# Side-chain preferences of an antibody Fv at a helical site on an integrase

A lone phenylalanine, the only one in the target sequence, sits near the end of a helix in an integrase from Hyphomicrobiales. The largely helical site around it mixes hydrophobic side chains with serines, a histidine and several glutamates.

The target sequence, possibly one domain of the protein, was: MNPEAIRQQLTLAERHIHSGEHRIARLHELASLLIFSGIGATDVMARLEQEERQQEMRKMDRGRLLAMLAWYERAEKDKPILV

The starting antibody Fv was: VH: QVQLQQSGTELKKPGASVKISCKATGYSLTDGKTEWIKQRPGHGLEWIGEINPGLGLINYNENFKGKATFTANTSSNTVYMQLSSLTSEDSAVYYCARFILGKLKDYWGQGTLVTVSA VL: DIVMTQSQKFMSTSVGDRVSVTCKASQNVFNLVAWYQEKPGQSPKTLIYSATKRFSGVPDRFTGSASGTDFTLTITNVQSEDLAEYFCQQLSSLPPTFGGGTKLEIK

The two are predicted to dock like this:
Amino acid sequence: MNPEAIRQQLTLAERHIHSGEHRIARLHELASLLIFSGIGATDVMARLEQEERQQEMRKMDRGRLLAMLAWYERAEKDKPILV
Amino acid sequence: QVQLQQSGTELKKPGASVKISCKATGYSLTDGKTEWIKQRPGHGLEWIGEINPGLGLINYNENFKGKATFTANTSSNTVYMQLSSLTSEDSAVYYCARFILGKLKDYWGQGTLVTVSA
Amino acid sequence: DIVMTQSQKFMSTSVGDRVSVTCKASQNVFNLVAWYQEKPGQSPKTLIYSATKRFSGVPDRFTGSASGTDFTLTITNVQSEDLAEYFCQQLSSLPPTFGGGTKLEIK
Repeated sequence: MNPEAIRQQLTLAERHIHSGEHRIARLHELASLLIFSGIGATDVMARLEQEERQQEMRKMDRGRLLAMLAWYERAEKDKPILV
Repeated sequence: QVQLQQSGTELKKPGASVKISCKATGYSLTDGKTEWIKQRPGHGLEWIGEINPGLGLINYNENFKGKATFTANTSSNTVYMQLSSLTSEDSAVYYCARFILGKLKDYWGQGTLVTVSA
Repeated sequence: DIVMTQSQKFMSTSVGDRVSVTCKASQNVFNLVAWYQEKPGQSPKTLIYSATKRFSGVPDRFTGSASGTDFTLTITNVQSEDLAEYFCQQLSSLPPTFGGGTKLEIK
């Protein structure tokens, strides 16, 4: 995978992380209000736990892509300059 | 106007029991849950449990099973907590509390002081 | 049970200052944390739910924040009426346990 493809994948990863943050924030508020109301939050809590696991996976994928890009940038810096 | 009014101060001897009332005004106690909270000086707040008379649901903190018993009288819009086999560890202020979703706000009773001494 | 630790039992500040009350959960509580205020001679009331959201009528100088299992209640532009004890509570697991409290003094 070349550096330009990595940057495109990073852009997509950031969008997925951002969307995940919004879903998690909504689930946190919904769960809190259900608990305070005494309605029961079991299904919402299960969904929240699943979403948090998926978010951690998205962040790890971003981390992998950032590491690959850093490797390419080091490799470019170490290239000999031909006169 | 939402209000929770608790019964007054209780002075008890060890081994006795006490029943604290919490009367709701402005909302039906069957529309949600009422919680009970214990506060001892220097020990902060401790959740005792909750009762939802409309759903027939009661949850106790395990530390209070056998100690606390919740009941309700829906015609008088009142919930009760009975504490049995009182010891000095039961000396505390006890609160009832209720959250109302439409107001996005909680309401607490004024507290009931229970003092257990020989 | 989930332990909620408020490491500062007492804090002192002045009118107009910014102060932060901290709370740490012993495990993930999914940001299901509430903050309570108990003024002298008054019953407690909830300030914050879902770690960051204010209940109705709570001034915007009270803000909640979260980072992992670390939770913070921040009061900006402290007023004399903010003299109180502040408690955190987790709502993710029964029993919904409280922190030990932090007494805020205003000099």

All structures and binding outcomes here were predicted by computation, and none came from an assay. Binder residues carry the prefix H: (heavy chain) or L: (light chain), target residues carry none, and numbering is sequential along each chain. Each mutant was made from the best design so far and compared with it.

## 1. Aspartate in place of L:Tyr49

With aspartate in place of the framework residue L:Tyr49, the predicted affinity for the target fell. An aromatic ring gave way to a short acid, but neither the starting design nor the mutant could be placed reliably on the target, so no contact explained the loss.

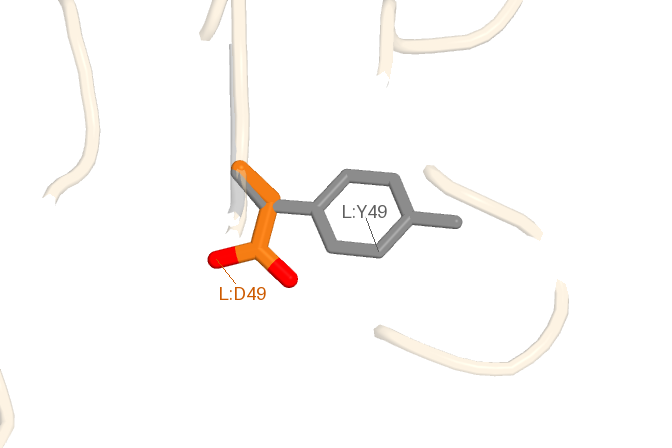
Aspartate (orange) in place of L:Tyr49 (gray), with the old binder laid onto the new pose and no target residue (otherwise blue) near enough to draw. The close-ups each come from a single predicted structure, whose polar contacts are dashed; a bond that most other predictions lack is treated as absent in the text.

## 2. Valine in place of H:Leu101

The computed effect of valine in place of H:Leu101 was detrimental. This CDR-H3 side chain stayed hydrophobic but became shorter and branched nearer the backbone. Reach may have mattered, although neither design had a dependable pose to confirm it.

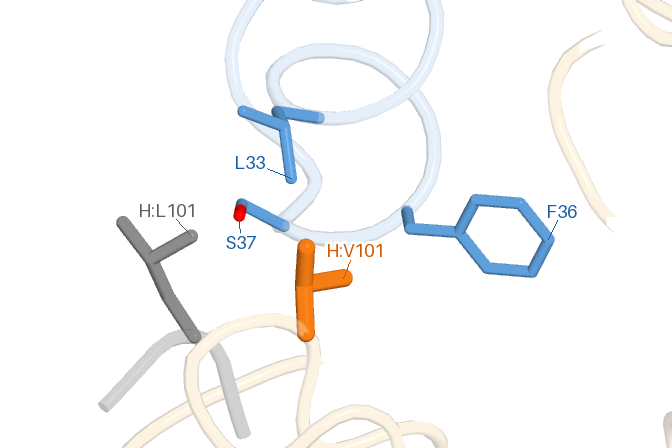
Valine in place of H:Leu101, beside target Leu33, Phe36 and Ser37.

## 3. Isoleucine in place of L:Phe30

The mutant with isoleucine in place of L:Phe30, in CDR-L1, had a looser predicted grip. Its placement was again uncertain, but the result suggested that hydrophobicity alone could not substitute for the ring.

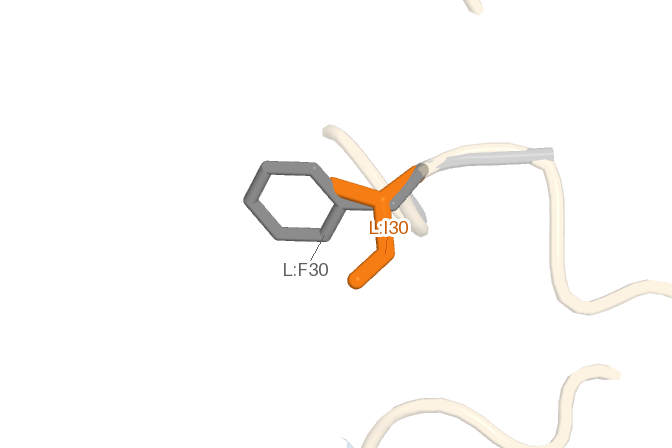
Isoleucine in place of L:Phe30, with the old binder laid onto the new pose and no target residue in range.

## 4. Lysine in place of L:Tyr49

Lysine in place of L:Tyr49 was a predicted regression, and the starting design was retained. No trustworthy contacts were available. Since both charges had fared worse than tyrosine, the position appeared to prefer a neutral or aromatic residue.

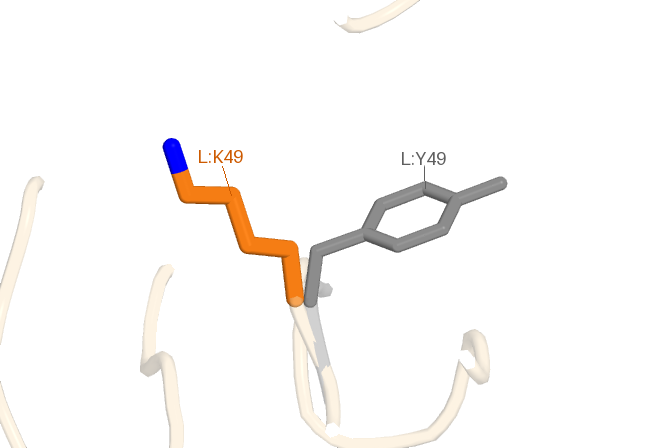
Lysine in place of L:Tyr49, with the old binder laid onto the new pose and no target residue in range.

## 5. Tyrosine in place of L:Leu91

With tyrosine in place of L:Leu91, in CDR-L3, the predicted affinity rose, and the mutation was carried forward. The complex had a well-defined pose for the first time. The tyrosine lay against Ser32, Ile35 and Phe36 and hydrogen-bonded to Ser32. A ring tipped with a hydroxyl plausibly suited this patch, where a small polar residue adjoins two hydrophobic ones.

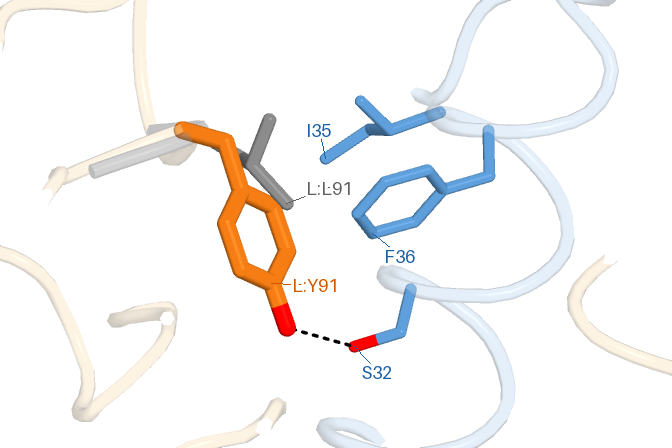
Tyrosine in place of L:Leu91, beside target Ser32, Ile35 and Phe36.

## 6. Tyrosine in place of L:Phe30

Essentially no effect on affinity was expected from tyrosine in place of L:Phe30, and phenylalanine was kept. Both residues rested on Met45, Leu48, Glu49 and Glu52 and made a backbone hydrogen bond to His28. The added hydroxyl found no new partner, suggesting that the ring did the work.

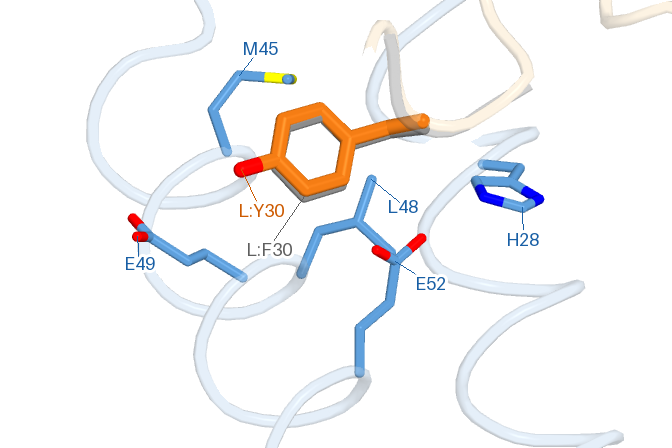
Tyrosine in place of L:Phe30, beside target His28, Met45, Leu48, Glu49 and Glu52.

## 7. Arginine in place of H:Lys33

The modelled grip was far looser with arginine in place of H:Lys33, in CDR-H1. Lysine had hydrogen-bonded to the Ile35 backbone and touched Phe36 and Gly38 at the helix end, whereas the mutant had no reliable pose. Charge was conserved, so the bulkier guanidinium group probably fitted poorly.

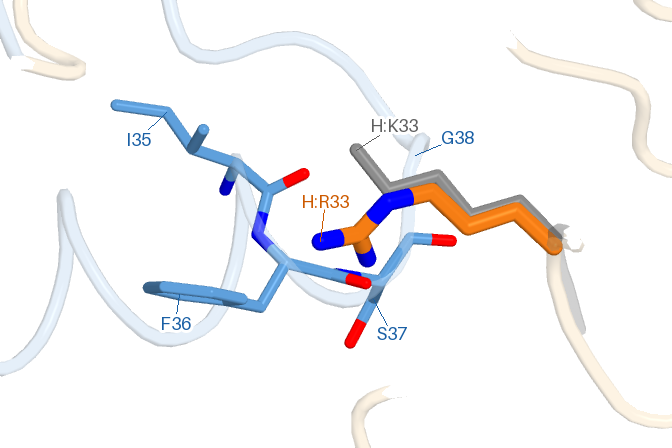
Arginine in place of H:Lys33, laid onto the earlier pose beside target Ile35, Phe36, Ser37 and Gly38.

## 8. Arginine in place of H:Leu101

Arginine in place of H:Leu101 was a predicted step back from the best design so far. Leucine had contacted Ser32, Leu33 and Phe36, and the pose became uncertain without it. Together with the valine result, this suggested that the largely nonpolar patch favored a hydrophobic side chain of sufficient length.

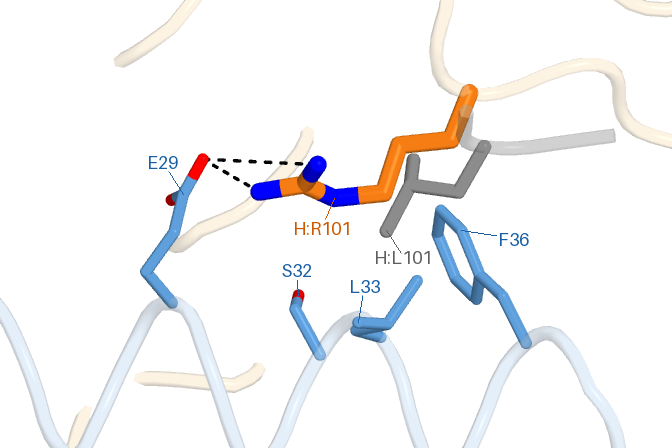
Arginine in place of H:Leu101, beside target Glu29, Ser32, Leu33 and Phe36.

## 9. Arginine in place of L:Leu32

With arginine in place of L:Leu32, the computed affinity fell sharply. This CDR-L1 leucine had nestled against His28, Ala31 and Met45, and the mutant could not be positioned with confidence. A long, charged side chain was probably hard to bury there.

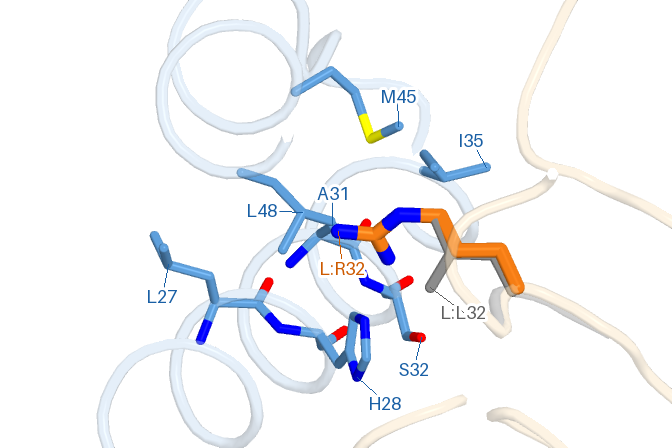
Arginine in place of L:Leu32, laid onto the earlier pose among target residues including His28, Ala31 and Met45.

## 10. Aspartate in place of L:Asn28

The predicted effect of aspartate in place of L:Asn28, in CDR-L1, was strongly detrimental. Asparagine had hydrogen-bonded to Glu52, while the mutant lacked a settled pose. Although similar in size, aspartate cannot ordinarily donate that bond and would be expected to repel the glutamate.

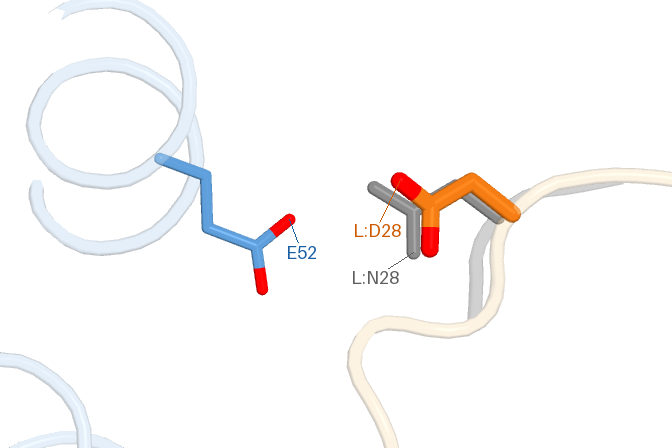
Aspartate in place of L:Asn28, laid onto the earlier pose beside target Glu52.

## 11. Arginine in place of L:Asn31

The mutant with arginine in place of L:Asn31, in CDR-L1, had a tighter predicted grip and became the best design so far. Both residues lay against His28, and the only new contact arose elsewhere, between L:Tyr49 and Glu29. Positive charge may have complemented this glutamate-rich surface, but the local contacts did not explain the gain.

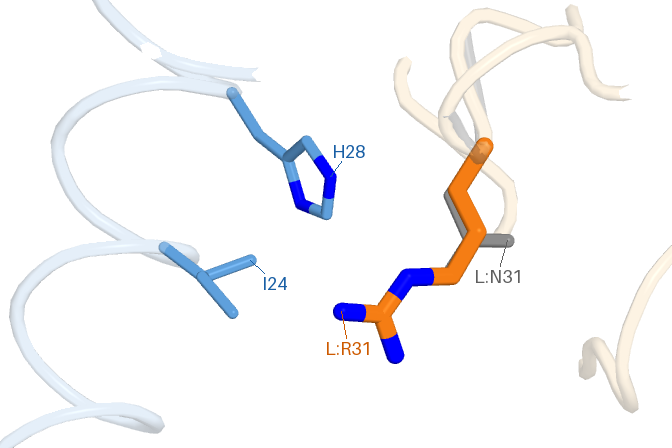
Arginine in place of L:Asn31, beside target Ile24 and His28.

## 12. Tryptophan in place of L:Tyr91

Tryptophan in place of L:Tyr91 was a computed regression. The larger ring still met Ser32, Ile35 and Phe36 but lost the hydrogen bond to Ser32. Elsewhere, H:Asn52 gained a hydrogen bond to the Ser37 backbone, and H:Leu55 and H:Leu57 reached Ile39. Meanwhile, H:Lys33 parted from Gly38, H:Leu101 from Leu33 and L:Leu32 from Ala31. The missing bond, the rearrangement or both could have been responsible.

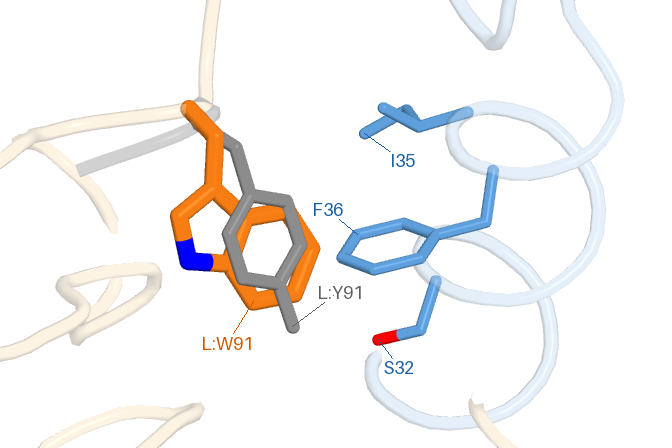
Tryptophan in place of L:Tyr91, beside target Ser32, Ile35 and Phe36.

## 13. Glutamine in place of H:Lys33

With glutamine in place of H:Lys33, the predicted affinity dropped steeply. No credible pose remained to preserve the contacts with Ile35, Phe36 and Gly38. Since neither a neutral hydrogen-bond donor nor arginine sufficed, the helix end seemed to require both the charge and the slender shape of lysine.

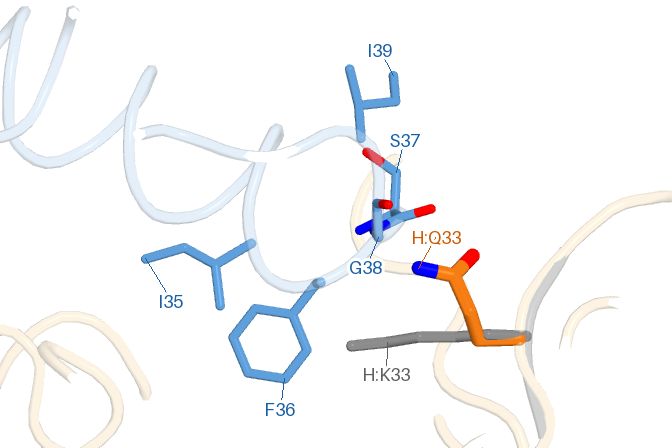
Glutamine in place of H:Lys33, laid onto the earlier pose beside target Ile35 through Ile39.

## 14. Asparagine in place of L:Tyr91

The modelled effect of asparagine in place of L:Tyr91 was severely detrimental, and the pose became unreliable. Asparagine can form hydrogen bonds but was probably too small to cover Ser32, Ile35 and Phe36. Of the four residues examined here, only tyrosine offered both a ring and a modelled bond to Ser32.

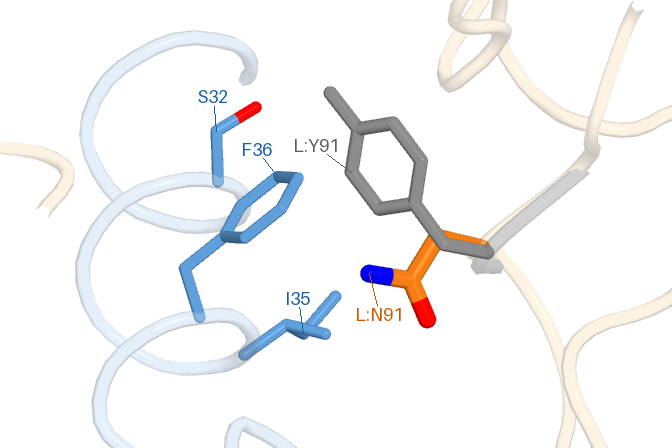
Asparagine in place of L:Tyr91, laid onto the earlier pose beside target Ser32, Ile35 and Phe36.

## 15. Arginine in place of L:Lys53

With arginine in place of L:Lys53, in CDR-L2, the predicted grip was about as tight as before, and lysine stayed. Both formed a salt bridge with Glu29. The extra packing of arginine against that glutamate apparently added little.

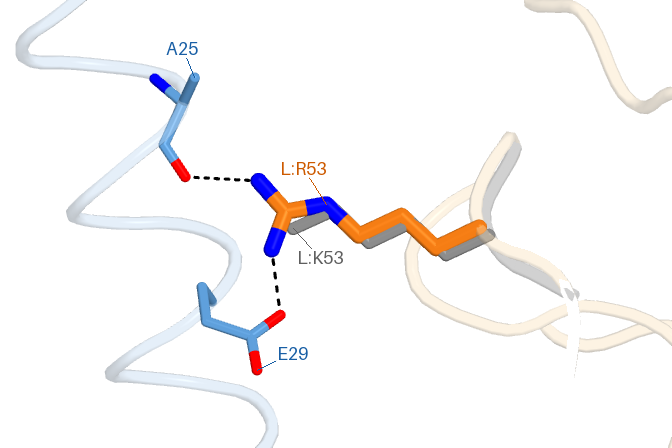
Arginine in place of L:Lys53, beside target Ala25 and Glu29.

## 16. Arginine in place of H:Lys33, alongside L:Arg31

Arginine in place of H:Lys33, now in the design carrying L:Arg31, was a large predicted regression. The pose in which lysine bonded to the Ile35 backbone again gave way to an uncertain one. The improved light chain evidently could not compensate.

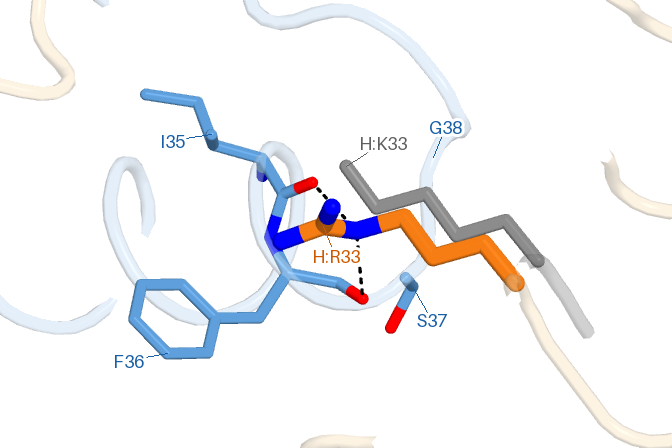
Arginine in place of H:Lys33, beside target Ile35, Phe36, Ser37 and Gly38.

## 17. Tyrosine in place of L:Asn28

With tyrosine in place of L:Asn28, the predicted affinity rose greatly, and the mutation was adopted. Tyrosine kept the hydrogen bond to Glu52 and added packing against it. Like asparagine, and unlike aspartate, it offered the acid a neutral donor.

The wider interface also adjusted. L:Arg31 gained a salt bridge with Glu21 and a backbone hydrogen bond to His28, while L:Phe30 lost its own bond to that histidine. L:Tyr49 reached Leu33, and H:Leu101 left Ser32 and Phe36. The benefit may therefore have come partly from these shifts.

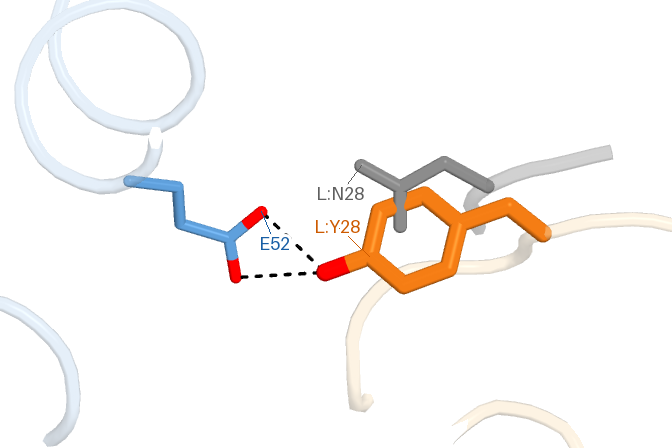
Tyrosine in place of L:Asn28, beside target Glu52.

## 18. Phenylalanine in place of L:Arg31

The computed effect of phenylalanine in place of L:Arg31 was strongly detrimental, so arginine remained. The ring still touched His28, but the Glu21 salt bridge and the backbone hydrogen bond to His28 disappeared. All three residues examined here contacted His28, which pointed to charge and polar bonding as the advantage of arginine.

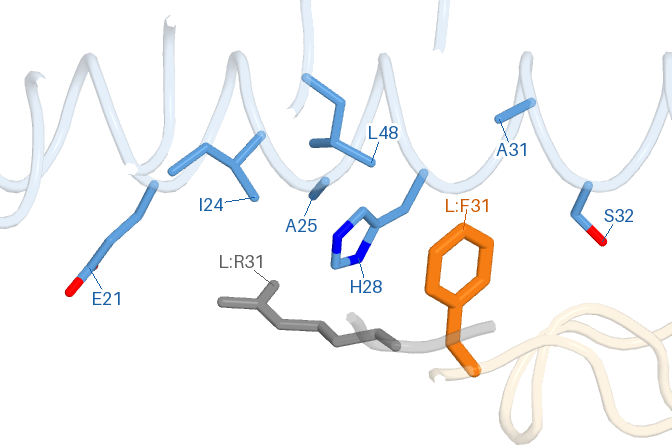
Phenylalanine in place of L:Arg31, among target residues including Glu21, Ile24 and His28.

## The final design and the preferences of the target

The best design overall was mutant 17, which combined tyrosine in place of L:Leu91, arginine in place of L:Asn31 and tyrosine in place of L:Asn28. It had a confidently modelled interface and was predicted to bind far better than the starting Fv.

Its sequence was: VH: QVQLQQSGTELKKPGASVKISCKATGYSLTDGKTEWIKQRPGHGLEWIGEINPGLGLINYNENFKGKATFTANTSSNTVYMQLSSLTSEDSAVYYCARFILGKLKDYWGQGTLVTVSA VL: DIVMTQSQKFMSTSVGDRVSVTCKASQYVFRLVAWYQEKPGQSPKTLIYSATKRFSGVPDRFTGSASGTDFTLTITNVQSEDLAEYFCQQYSSLPPTFGGGTKLEIK

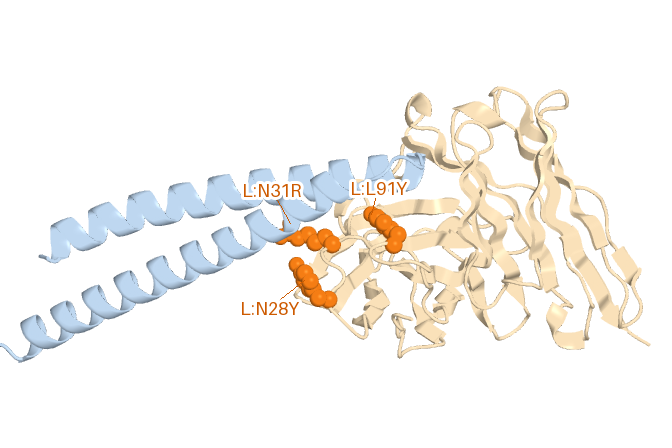
The final complex, with the target pale blue, the binder pale orange and the side chains that differ from the start as orange spheres.

Around Phe36, the predictions favored tyrosine at L:91, pairing ring packing with a hydrogen bond to Ser32, and lysine at H:33, bonding to the Ile35 backbone. Leucine was preferred at H:101, against Leu33, and tyrosine at L:49, where it finally hydrogen-bonded to Glu29 and covered Ser32, Leu33 and Phe36. H:Phe99 and L:Phe55 also met Phe36 but were never varied.

In CDR-L1, the predictions favored tyrosine at L:28 facing Glu52, phenylalanine or tyrosine at L:30 over Met45 and Leu48, arginine at L:31 within reach of Glu21, and leucine at L:32 against His28 and Met45. They disfavored an acid facing Glu52, arginine at L:32 or H:101, either charge at L:49, and loss of the Glu21 salt bridge. Even conservative exchanges carried a predicted cost, including arginine at H:33, valine at H:101 and tryptophan at L:91.